The target was the RNA 2',3'-cyclic phosphodiesterase of Kushneria.

Target sequence: MSTVTDTGQHRLFLALMPDEATRRAMLRLRSRALAFDFPESSRAIRWVPPRNWHVTLAFLGSCSPDTRQQLSALGQQMFEGFRGARATARELQGFPDPDRPGRTWTLTFTTTAMPSDEAATPQSWHRHLLEFPEIAGLANDRHDFRPHITLARSRNPEPWPRRDVSMQCHFDRIALLESIIAPEGGSTYQPLSVAGASL

Starting minibinder sequence: SMLEKMLERLAILTDQLSQAAIKYYNGGSSKLPKIMKALKKVMKALKKLLKMVKAEPNPSQQLIKEVKEVMENTEVMMKKVKKKM

Predicted starting complex, target first:
Amino acid sequence: MSTVTDTGQHRLFLALMPDEATRRAMLRLRSRALAFDFPESSRAIRWVPPRNWHVTLAFLGSCSPDTRQQLSALGQQMFEGFRGARATARELQGFPDPDRPGRTWTLTFTTTAMPSDEAATPQSWHRHLLEFPEIAGLANDRHDFRPHITLARSRNPEPWPRRDVSMQCHFDRIALLESIIAPEGGSTYQPLSVAGASL
Amino acid sequence: SMLEKMLERLAILTDQLSQAAIKYYNGGSSKLPKIMKALKKVMKALKKLLKMVKAEPNPSQQLIKEVKEVMENTEVMMKKVKKKM
């Protein structure tokens, strides 16, 4: 009998996760968009559940079981000093190009924080994590890191609504996550290492 | 807090019911009465939650505002669904 673990491929990524207050604000934002910005439609939109909302800091791709174990053990070092991260949300839009039909609808963020504050940002944590050779060697790194949270997906490219927003977002956890496709479809995320506000 | 967790759960229900309403608005009108019934139950629970938040010894004005916002979103969706029933 063969399983996914027998094939030895684990899809891994690093992410920030929103705190409870931010999730509540995002829920109110999405509910309002559903009421006012989306046409009545029978098209299959897959709405990302709040428990899965995150900002991806680095995609690590398909990893061997040995690499998975190595990265899980590294988590304490990678996340050392994490006390939260902040970002200002700026726009609901299709991604990566809001001017063309796309397959994801996202909340996007400003890329700049005040230099004098010591609050961490998605950008600063992205850069910090890529300083680790184990991460840099795996990341399919893009020169333009554009933090975003996916709120919805579609099978076919769609013209997604575009709306300016102004919302302070707080991320109280940073994690190494494994993406697992459930038997009934959809993705679940298994945390392999987590730091920040918890339990 | 427990009240904040209750609010998040009710906001998730409003969100899910809104998704269903959008999905069935023109193509599944037989589903809309069930969606409306569920929205009414969520609104009733939100009204109860608002009373609980206001009854705290030092009520959070921010939490009161948030409950009222979810109630507004729920009411807008109820009106939208009712127009198609």

All structures and binding outcomes described here were predicted by computer rather than measured.

## Variant 1: Asn73Asp and Lys80Phe

In terms of predicted binding, Asn73Asp with Lys80Phe was a large step backward from the starting design, which remained the template (the best design so far). In the binder's third helix, Asn73 and Lys80 had donated hydrogen bonds to the target backbone at Arg28 and Ala35, respectively. Neither new side chain can normally donate such a bond, but the variant could not be placed reliably on the target, so the cause was uncertain.

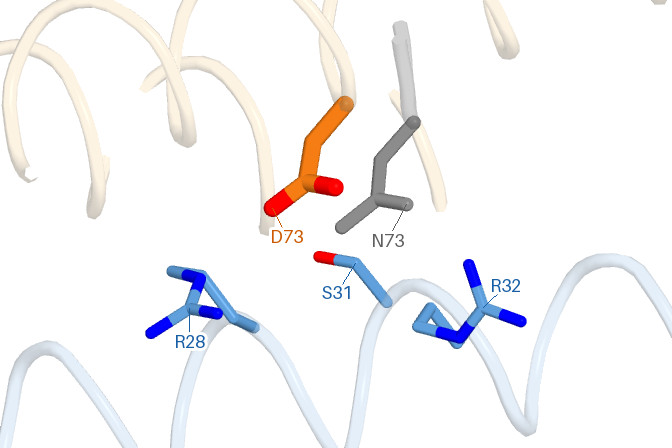
Asn73Asp is shown near target Arg28, Ser31 and Arg32, with the old side chain gray, the new one orange and the target residues blue. The close-ups each come from a single predicted structure, whose polar contacts are dashed; the text follows the consensus of the predictions, so the two can differ.

## Variant 2: Glu4Lys, Gln62Val and Met77Leu

With Glu4Lys, Gln62Val and Met77Leu installed, the design was predicted to be a roughly equivalent binder, and the template stood. Lys4, in the first helix, still lay against target Arg24 but could not keep the glutamate's salt bridge. Leu77 lost methionine's contact with target Ala35, and position 62 made no lasting contact either way. Neither lost interaction appeared essential.

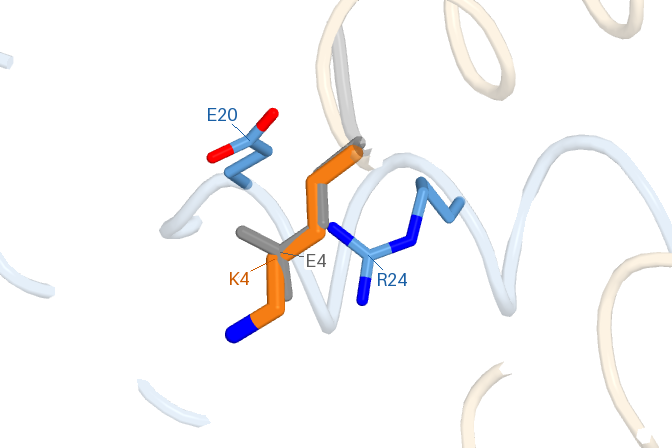
Glu4Lys is shown with target Glu20 and Arg24.

## Variant 3: Glu4Lys, Gln19Ser and Asn73Thr

When Glu4Lys, Gln19Ser and Asn73Thr were combined, predicted binding worsened sharply, and the changes were discarded. Ser19 still touched target Trp47, but Thr73 lost the hydrogen bond to the backbone of target Arg28. Lys4 left target Arg24, and the salt bridges from binder Glu8 to Arg23 and Glu66 to Arg24 disappeared. Since Glu4Lys had been tolerated before, the other two changes were the likelier causes.

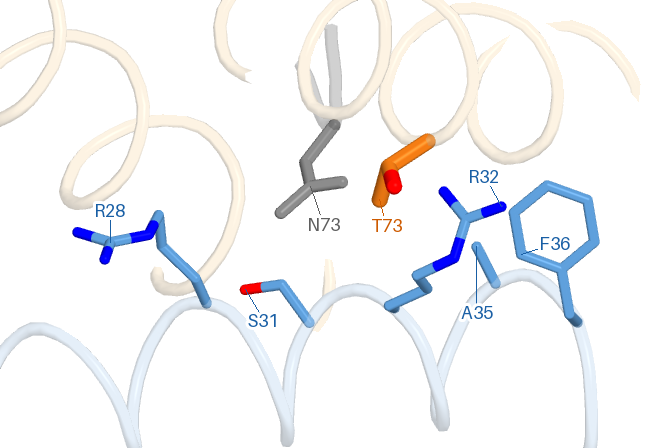
Asn73Thr is shown with target Arg28, Ser31, Arg32, Ala35 and Phe36.

## Variant 4: Glu8Ile and Glu69Arg

The modelled effect of Glu8Ile with Glu69Arg was strongly unfavorable, so the template was retained. Ile8 rested on target Glu20 and Arg24 but gave up the salt bridge to Arg23. In the third helix, Arg69 replaced a salt bridge to target Arg28 with a close approach of two positive charges. Removing two acids opposite an arginine-rich helix plausibly spoiled the charge match.

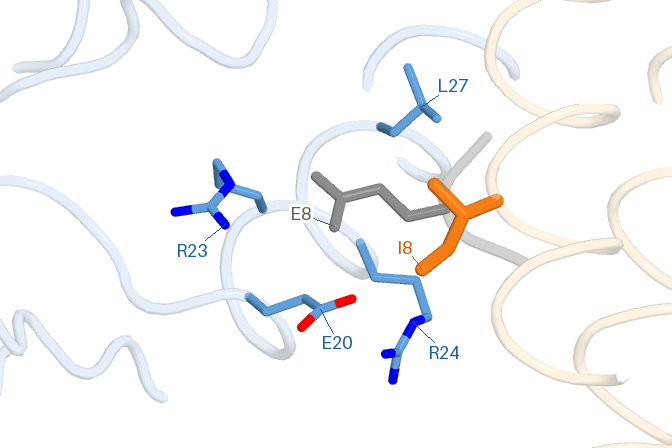
Glu8Ile is shown with target Glu20, Arg23, Arg24 and Leu27.

## Variant 5: Glu8Met and Asn26Lys

The binder bearing Glu8Met and Asn26Lys was predicted to engage the target more tightly than the template did, and it became the new template. Glu8 had paired with target Arg23 but sat near the like charge of Glu20. Flexible, uncharged Met8 lay against Glu20, Arg23 and Arg24, so relieved repulsion and added packing may have outweighed the lost salt bridge. Lys26, in a binder loop, only grazed target Glu40 and Ser41, although its contribution could not be separated.

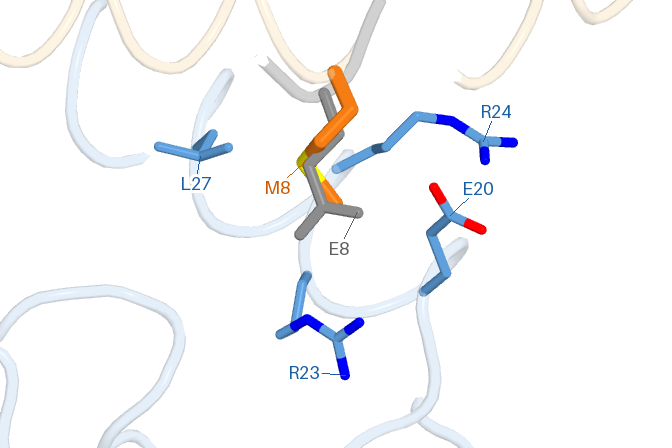
Glu8Met is shown with target Glu20, Arg23, Arg24 and Leu27.

## Variant 6: Thr14Val, Asp15Tyr and Ile22Leu

Once Thr14Val, Asp15Tyr and Ile22Leu were made, the binder was expected to grip far more loosely, and the template stood. All three lay in the first helix. Thr14 had brushed target Ser31, Asp15 had touched Leu27 and formed a salt bridge with Arg30, and Ile22 had contacted Leu34, Ser42 and Trp47. No dependable arrangement of the complex emerged. Exchanging a small acid for a bulky ring was a plausible cause, though an unproven one.

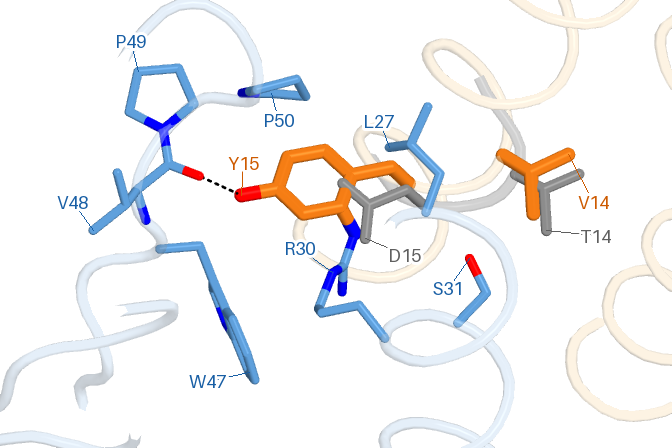
Asp15Tyr and Thr14Val are shown with target residues including Leu27, Arg30, Ser31 and Trp47.

## Variant 7: Lys26Arg and Glu66Leu

In predicted binding, Lys26Arg with Glu66Leu was neither a gain nor a loss, and neither was adopted. Leu66 kept the contact with target Arg28 but surrendered salt bridges to Arg24 and Arg28. Meanwhile, the backbone of binder Arg26 hydrogen bonded to target Ser42, and that of Ile22 to Arg43. Either the salt bridges were dispensable or the new loop contacts compensated.

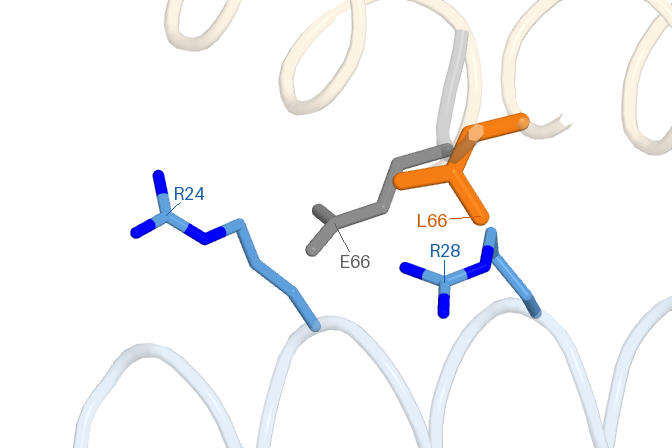
Glu66Leu is shown with target Arg24 and Arg28.

## Variant 8: Gln19Asn and Glu66Asp

With Gln19Asn and Glu66Asp in place, the design was modelled as a greatly inferior binder and was set aside. Each side chain was shortened by one carbon. Asn19 still met target Trp47, while Asp66 kept the salt bridge to target Arg28 but not to Arg24. These contacts hardly explained the decline, as Leu66 had lost both bridges without penalty. Suspicion therefore fell on position 19, also shortened in variant 3.

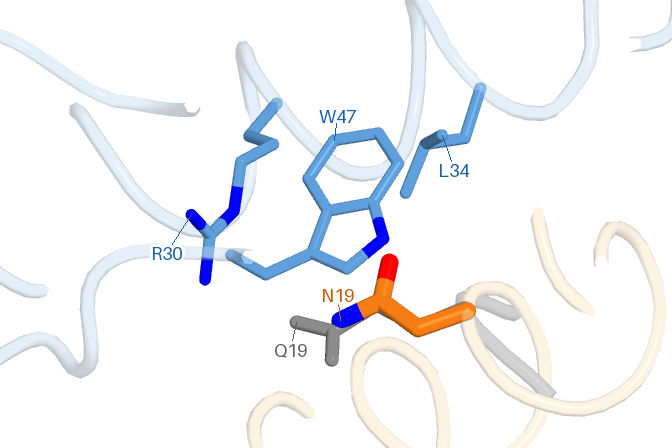
Gln19Asn is shown with target Arg30, Leu34 and Trp47.

## Variant 9: Ile22Asn, Val76Asn and Met77Ile

When Ile22Asn, Val76Asn and Met77Ile were introduced, predicted binding held, and the template was unchanged. Asn22 kept target Leu34 but lost Ser42 and Trp47, and Asn76 kept Phe36 but lost Ala35. Ile77 touched Leu34 as well as Ala35. This hydrophobic patch of the target seemed to accept polar neighbors, perhaps helped by the extra packing from Ile77.

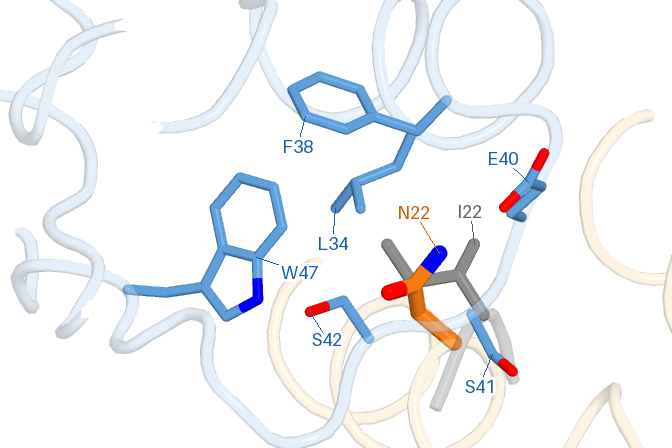
Ile22Asn is shown with target residues including Leu34, Ser42 and Trp47.

## Variant 10: Glu4Gln and Asp15Ser

The computed effect of Glu4Gln with Asp15Ser was severely unfavorable, and the pair was dropped. Gln4 touched target Arg24 without a salt bridge, a loss already tolerated in variant 2. Ser15 no longer packed against target Leu27 and offered Arg30 only a hydrogen bond in place of a charge pair. Together with variant 6, this suggested that Asp15 was an anchor.

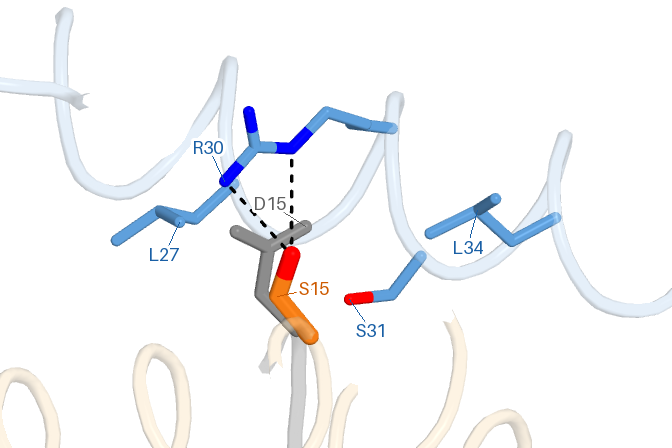
Asp15Ser is shown with target Leu27, Arg30, Ser31 and Leu34.

## Variant 11: Ala11Glu, Val76Gly and Met85Leu

The binder bearing Ala11Glu, Val76Gly and Met85Leu engaged the target more tightly in the prediction, and it became the template. Ala11, in the first helix, had touched only target Leu27. Glu11 kept that contact and reached both Arg24 and Arg28, packing against them and forming salt bridges, while binder Glu4 and Leu7 withdrew from Arg24. Gly76 only skimmed target Ala35 and Phe36, and position 85 remained without steady contact. Nearby, binder Met77 gained Leu34 and Lys80 bonded to the Phe38 backbone. The new salt bridges offered the simplest explanation, though no change was tested alone.

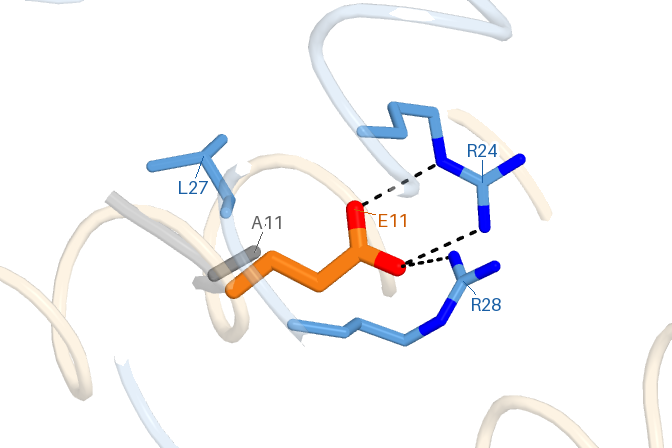
Ala11Glu is shown with target Arg24, Leu27 and Arg28.

## Variant 12: Leu7Ala, Tyr25Trp and Glu66Ile

Once Leu7Ala, Tyr25Trp and Glu66Ile were made, the predicted grip was about as tight as the template's, and none was kept. Position 7 remained marginal beside target Arg24. Trp25 preserved tyrosine's contact with target Glu40, hydrogen bonded to its backbone and reached Ser41. Ile66 rested on target Arg28 without salt bridges, so a hydrophobic residue was again tolerated there alongside added loop contacts.

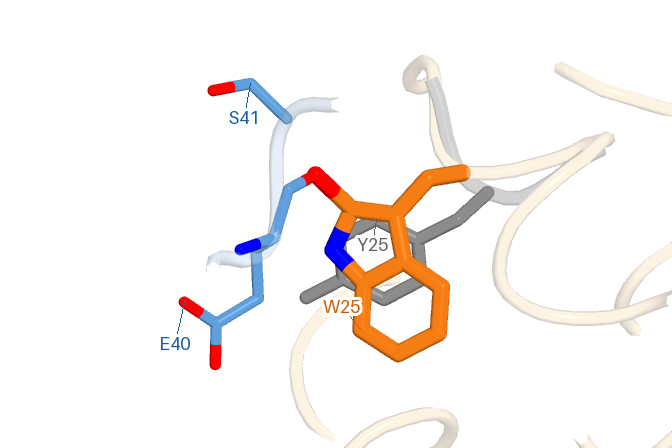
Tyr25Trp is shown with target Glu40 and Ser41.

## Variant 13: Lys26Asp and Met78Gln

In terms of modelled binding, Lys26Asp with Met78Gln was neither better nor worse, so the template stayed. Lys26 had scarcely reached target Glu40, whereas Asp26 lay against Ser41 and Ser42 and hydrogen bonded to the latter. Position 78 made no lasting contact with either side chain. The new bonds may have been worth little because an exposed loop can bond to water equally well.

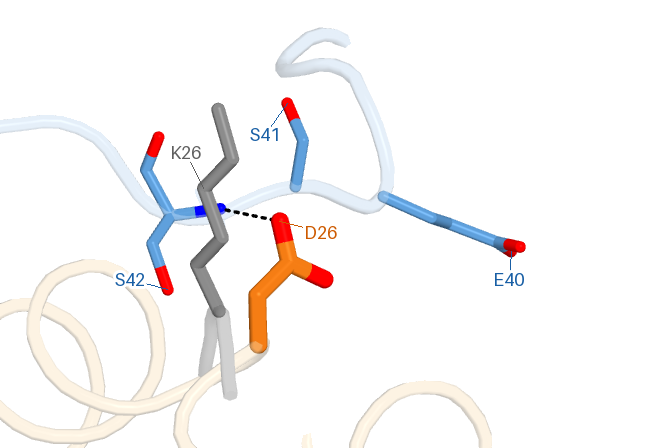
Lys26Asp is shown with target Glu40, Ser41 and Ser42.

## Variant 14: Glu11Ser and Asn73Asp

With Glu11Ser and Asn73Asp installed, the design was predicted to be an inferior binder and was not carried forward. Ser11 touched only target Leu27, losing both salt bridges, although binder Glu4 paired with Arg24 again. Asp73 exchanged hydrogen bonds to target Arg32 and the Arg28 backbone for a salt bridge to Arg32. Either change could have been responsible.

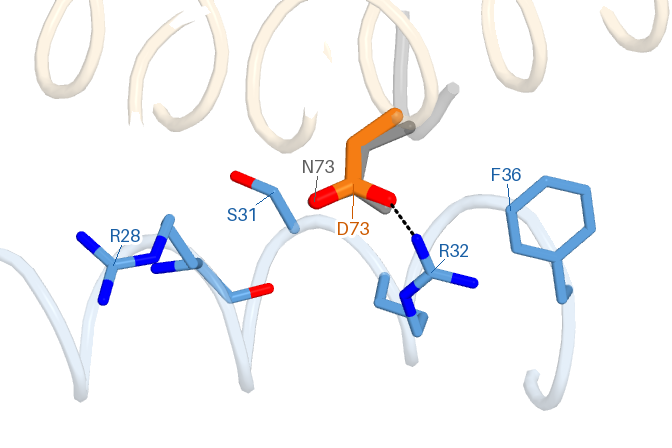
Asn73Asp is shown with target Arg28, Ser31, Arg32 and Phe36.

## Variant 15: Val70Ile, Lys80Glu and Lys84Ala

When Val70Ile, Lys80Glu and Lys84Ala were combined, computed binding held steady, and the template remained. Ile70 lay against target Arg28 as valine had. Glu80 lost the hydrogen bond to the target's Phe38 backbone, and Ala84 lost a salt bridge to Glu40. These lysines near the end of the third helix therefore seemed to contribute little.

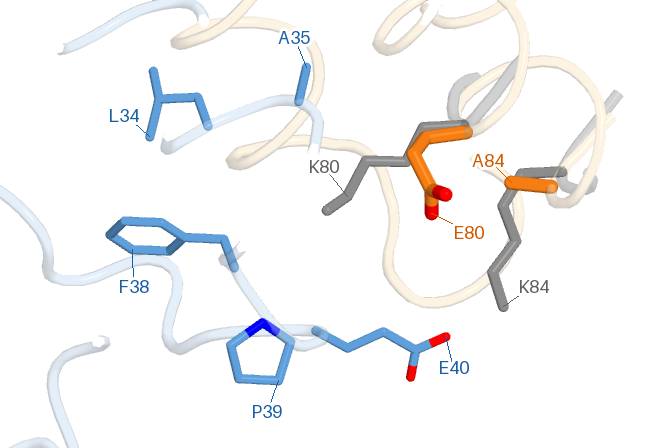
Lys80Glu and Lys84Ala are shown with target residues including Ala35, Phe38 and Glu40.

## Variant 16: Lys26Ser and Asn73Asp

Lys26Ser with Asn73Asp had no appreciable effect on predicted binding, and neither was adopted. Ser26 gained hydrogen bonds to target Ser42, and Asp73 again traded the Arg28 backbone bond for a salt bridge to Arg32. Unless Ser26 masked a penalty, aspartate was acceptable here. That pointed to Glu11Ser in variant 14, and possibly to the bulky Phe80 in variant 1.

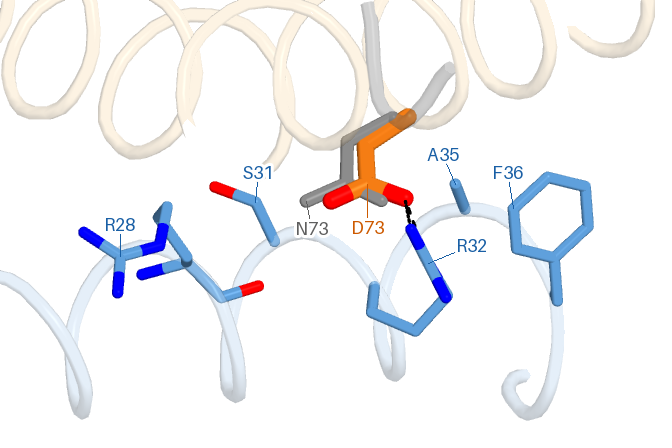
Asn73Asp is shown with target Arg28, Ser31, Arg32, Ala35 and Phe36.

## Variant 17: Glu69Tyr and Glu72Arg

The binder bearing Glu69Tyr and Glu72Arg was expected to engage the target about as tightly as the template, which was retained. Tyr69 lost the salt bridge to target Arg28 but packed against Arg28 and Arg32, as aromatic rings often do with arginine. Arg72 replaced a salt bridge to Arg32 with like-charge proximity, while gaining contact with target Phe36. The added packing may have offset the poorer electrostatics.

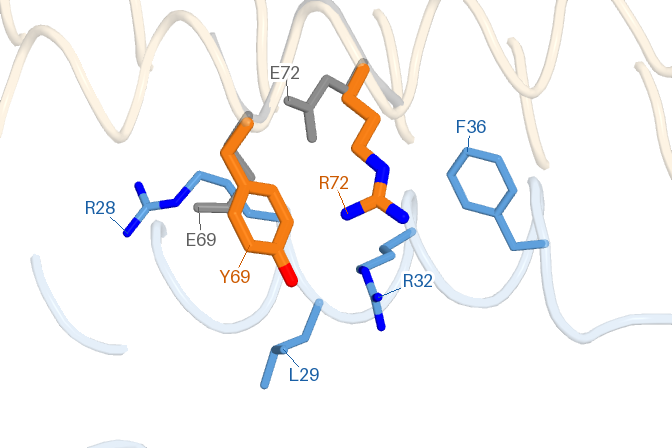
Glu69Tyr and Glu72Arg are shown with target Arg28, Leu29, Arg32 and Phe36.

## The final design

The best design was variant 11, which carried Glu8Met, Ala11Glu, Asn26Lys, Val76Gly and Met85Leu. It was predicted to bind better than the starting design, with a confidently modelled interface.

Final sequence: SMLEKMLMRLEILTDQLSQAAIKYYKGGSSKLPKIMKALKKVMKALKKLLKMVKAEPNPSQQLIKEVKEVMENTEGMMKKVKKKL

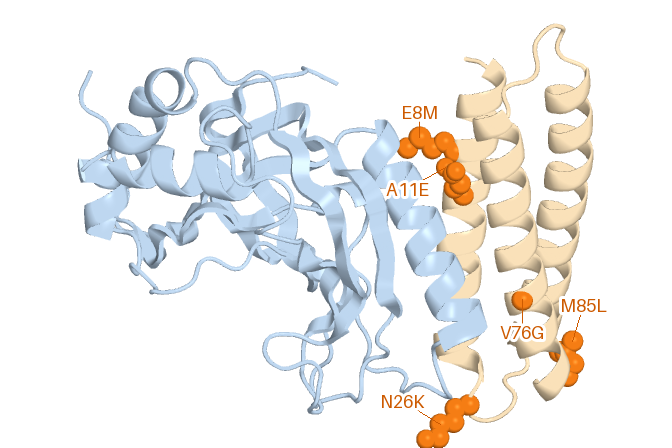
The final complex is shown with the target pale blue, the binder pale orange and the side chains that differ from the start as orange spheres.

The predictions favored a binder that laid two helices along the target's arginine-rich helix and supplied acids at particular points. Because changes came in groups, each preference was an inference. The best-supported positions were binder Glu11, bridging target Arg24 and Arg28, and Asp15, pairing with Arg30, both also resting on Leu27. Flexible, uncharged methionine suited position 8 beside target Glu20 and Arg24, and a full-length glutamine appeared preferable at position 19 against Trp47.

In the third helix, position 73 accepted asparagine or, with Glu11 present, aspartate near target Arg32. Positions 66 and 69 accepted glutamate or a side chain able to pack on Arg28: leucine or isoleucine at 66, and tyrosine at 69. Binder positions 22 and 77 covered target Leu34 and Ala35 with some latitude, while extra bonds to the target loop around Ser42 brought no predicted gain.

The changes to avoid were those that removed the acid at 11 or 15 or shortened Gln19. Ile8 with Arg69, Asp66, Thr73 and Phe80 also warranted caution, having appeared only in variants predicted to bind far more weakly.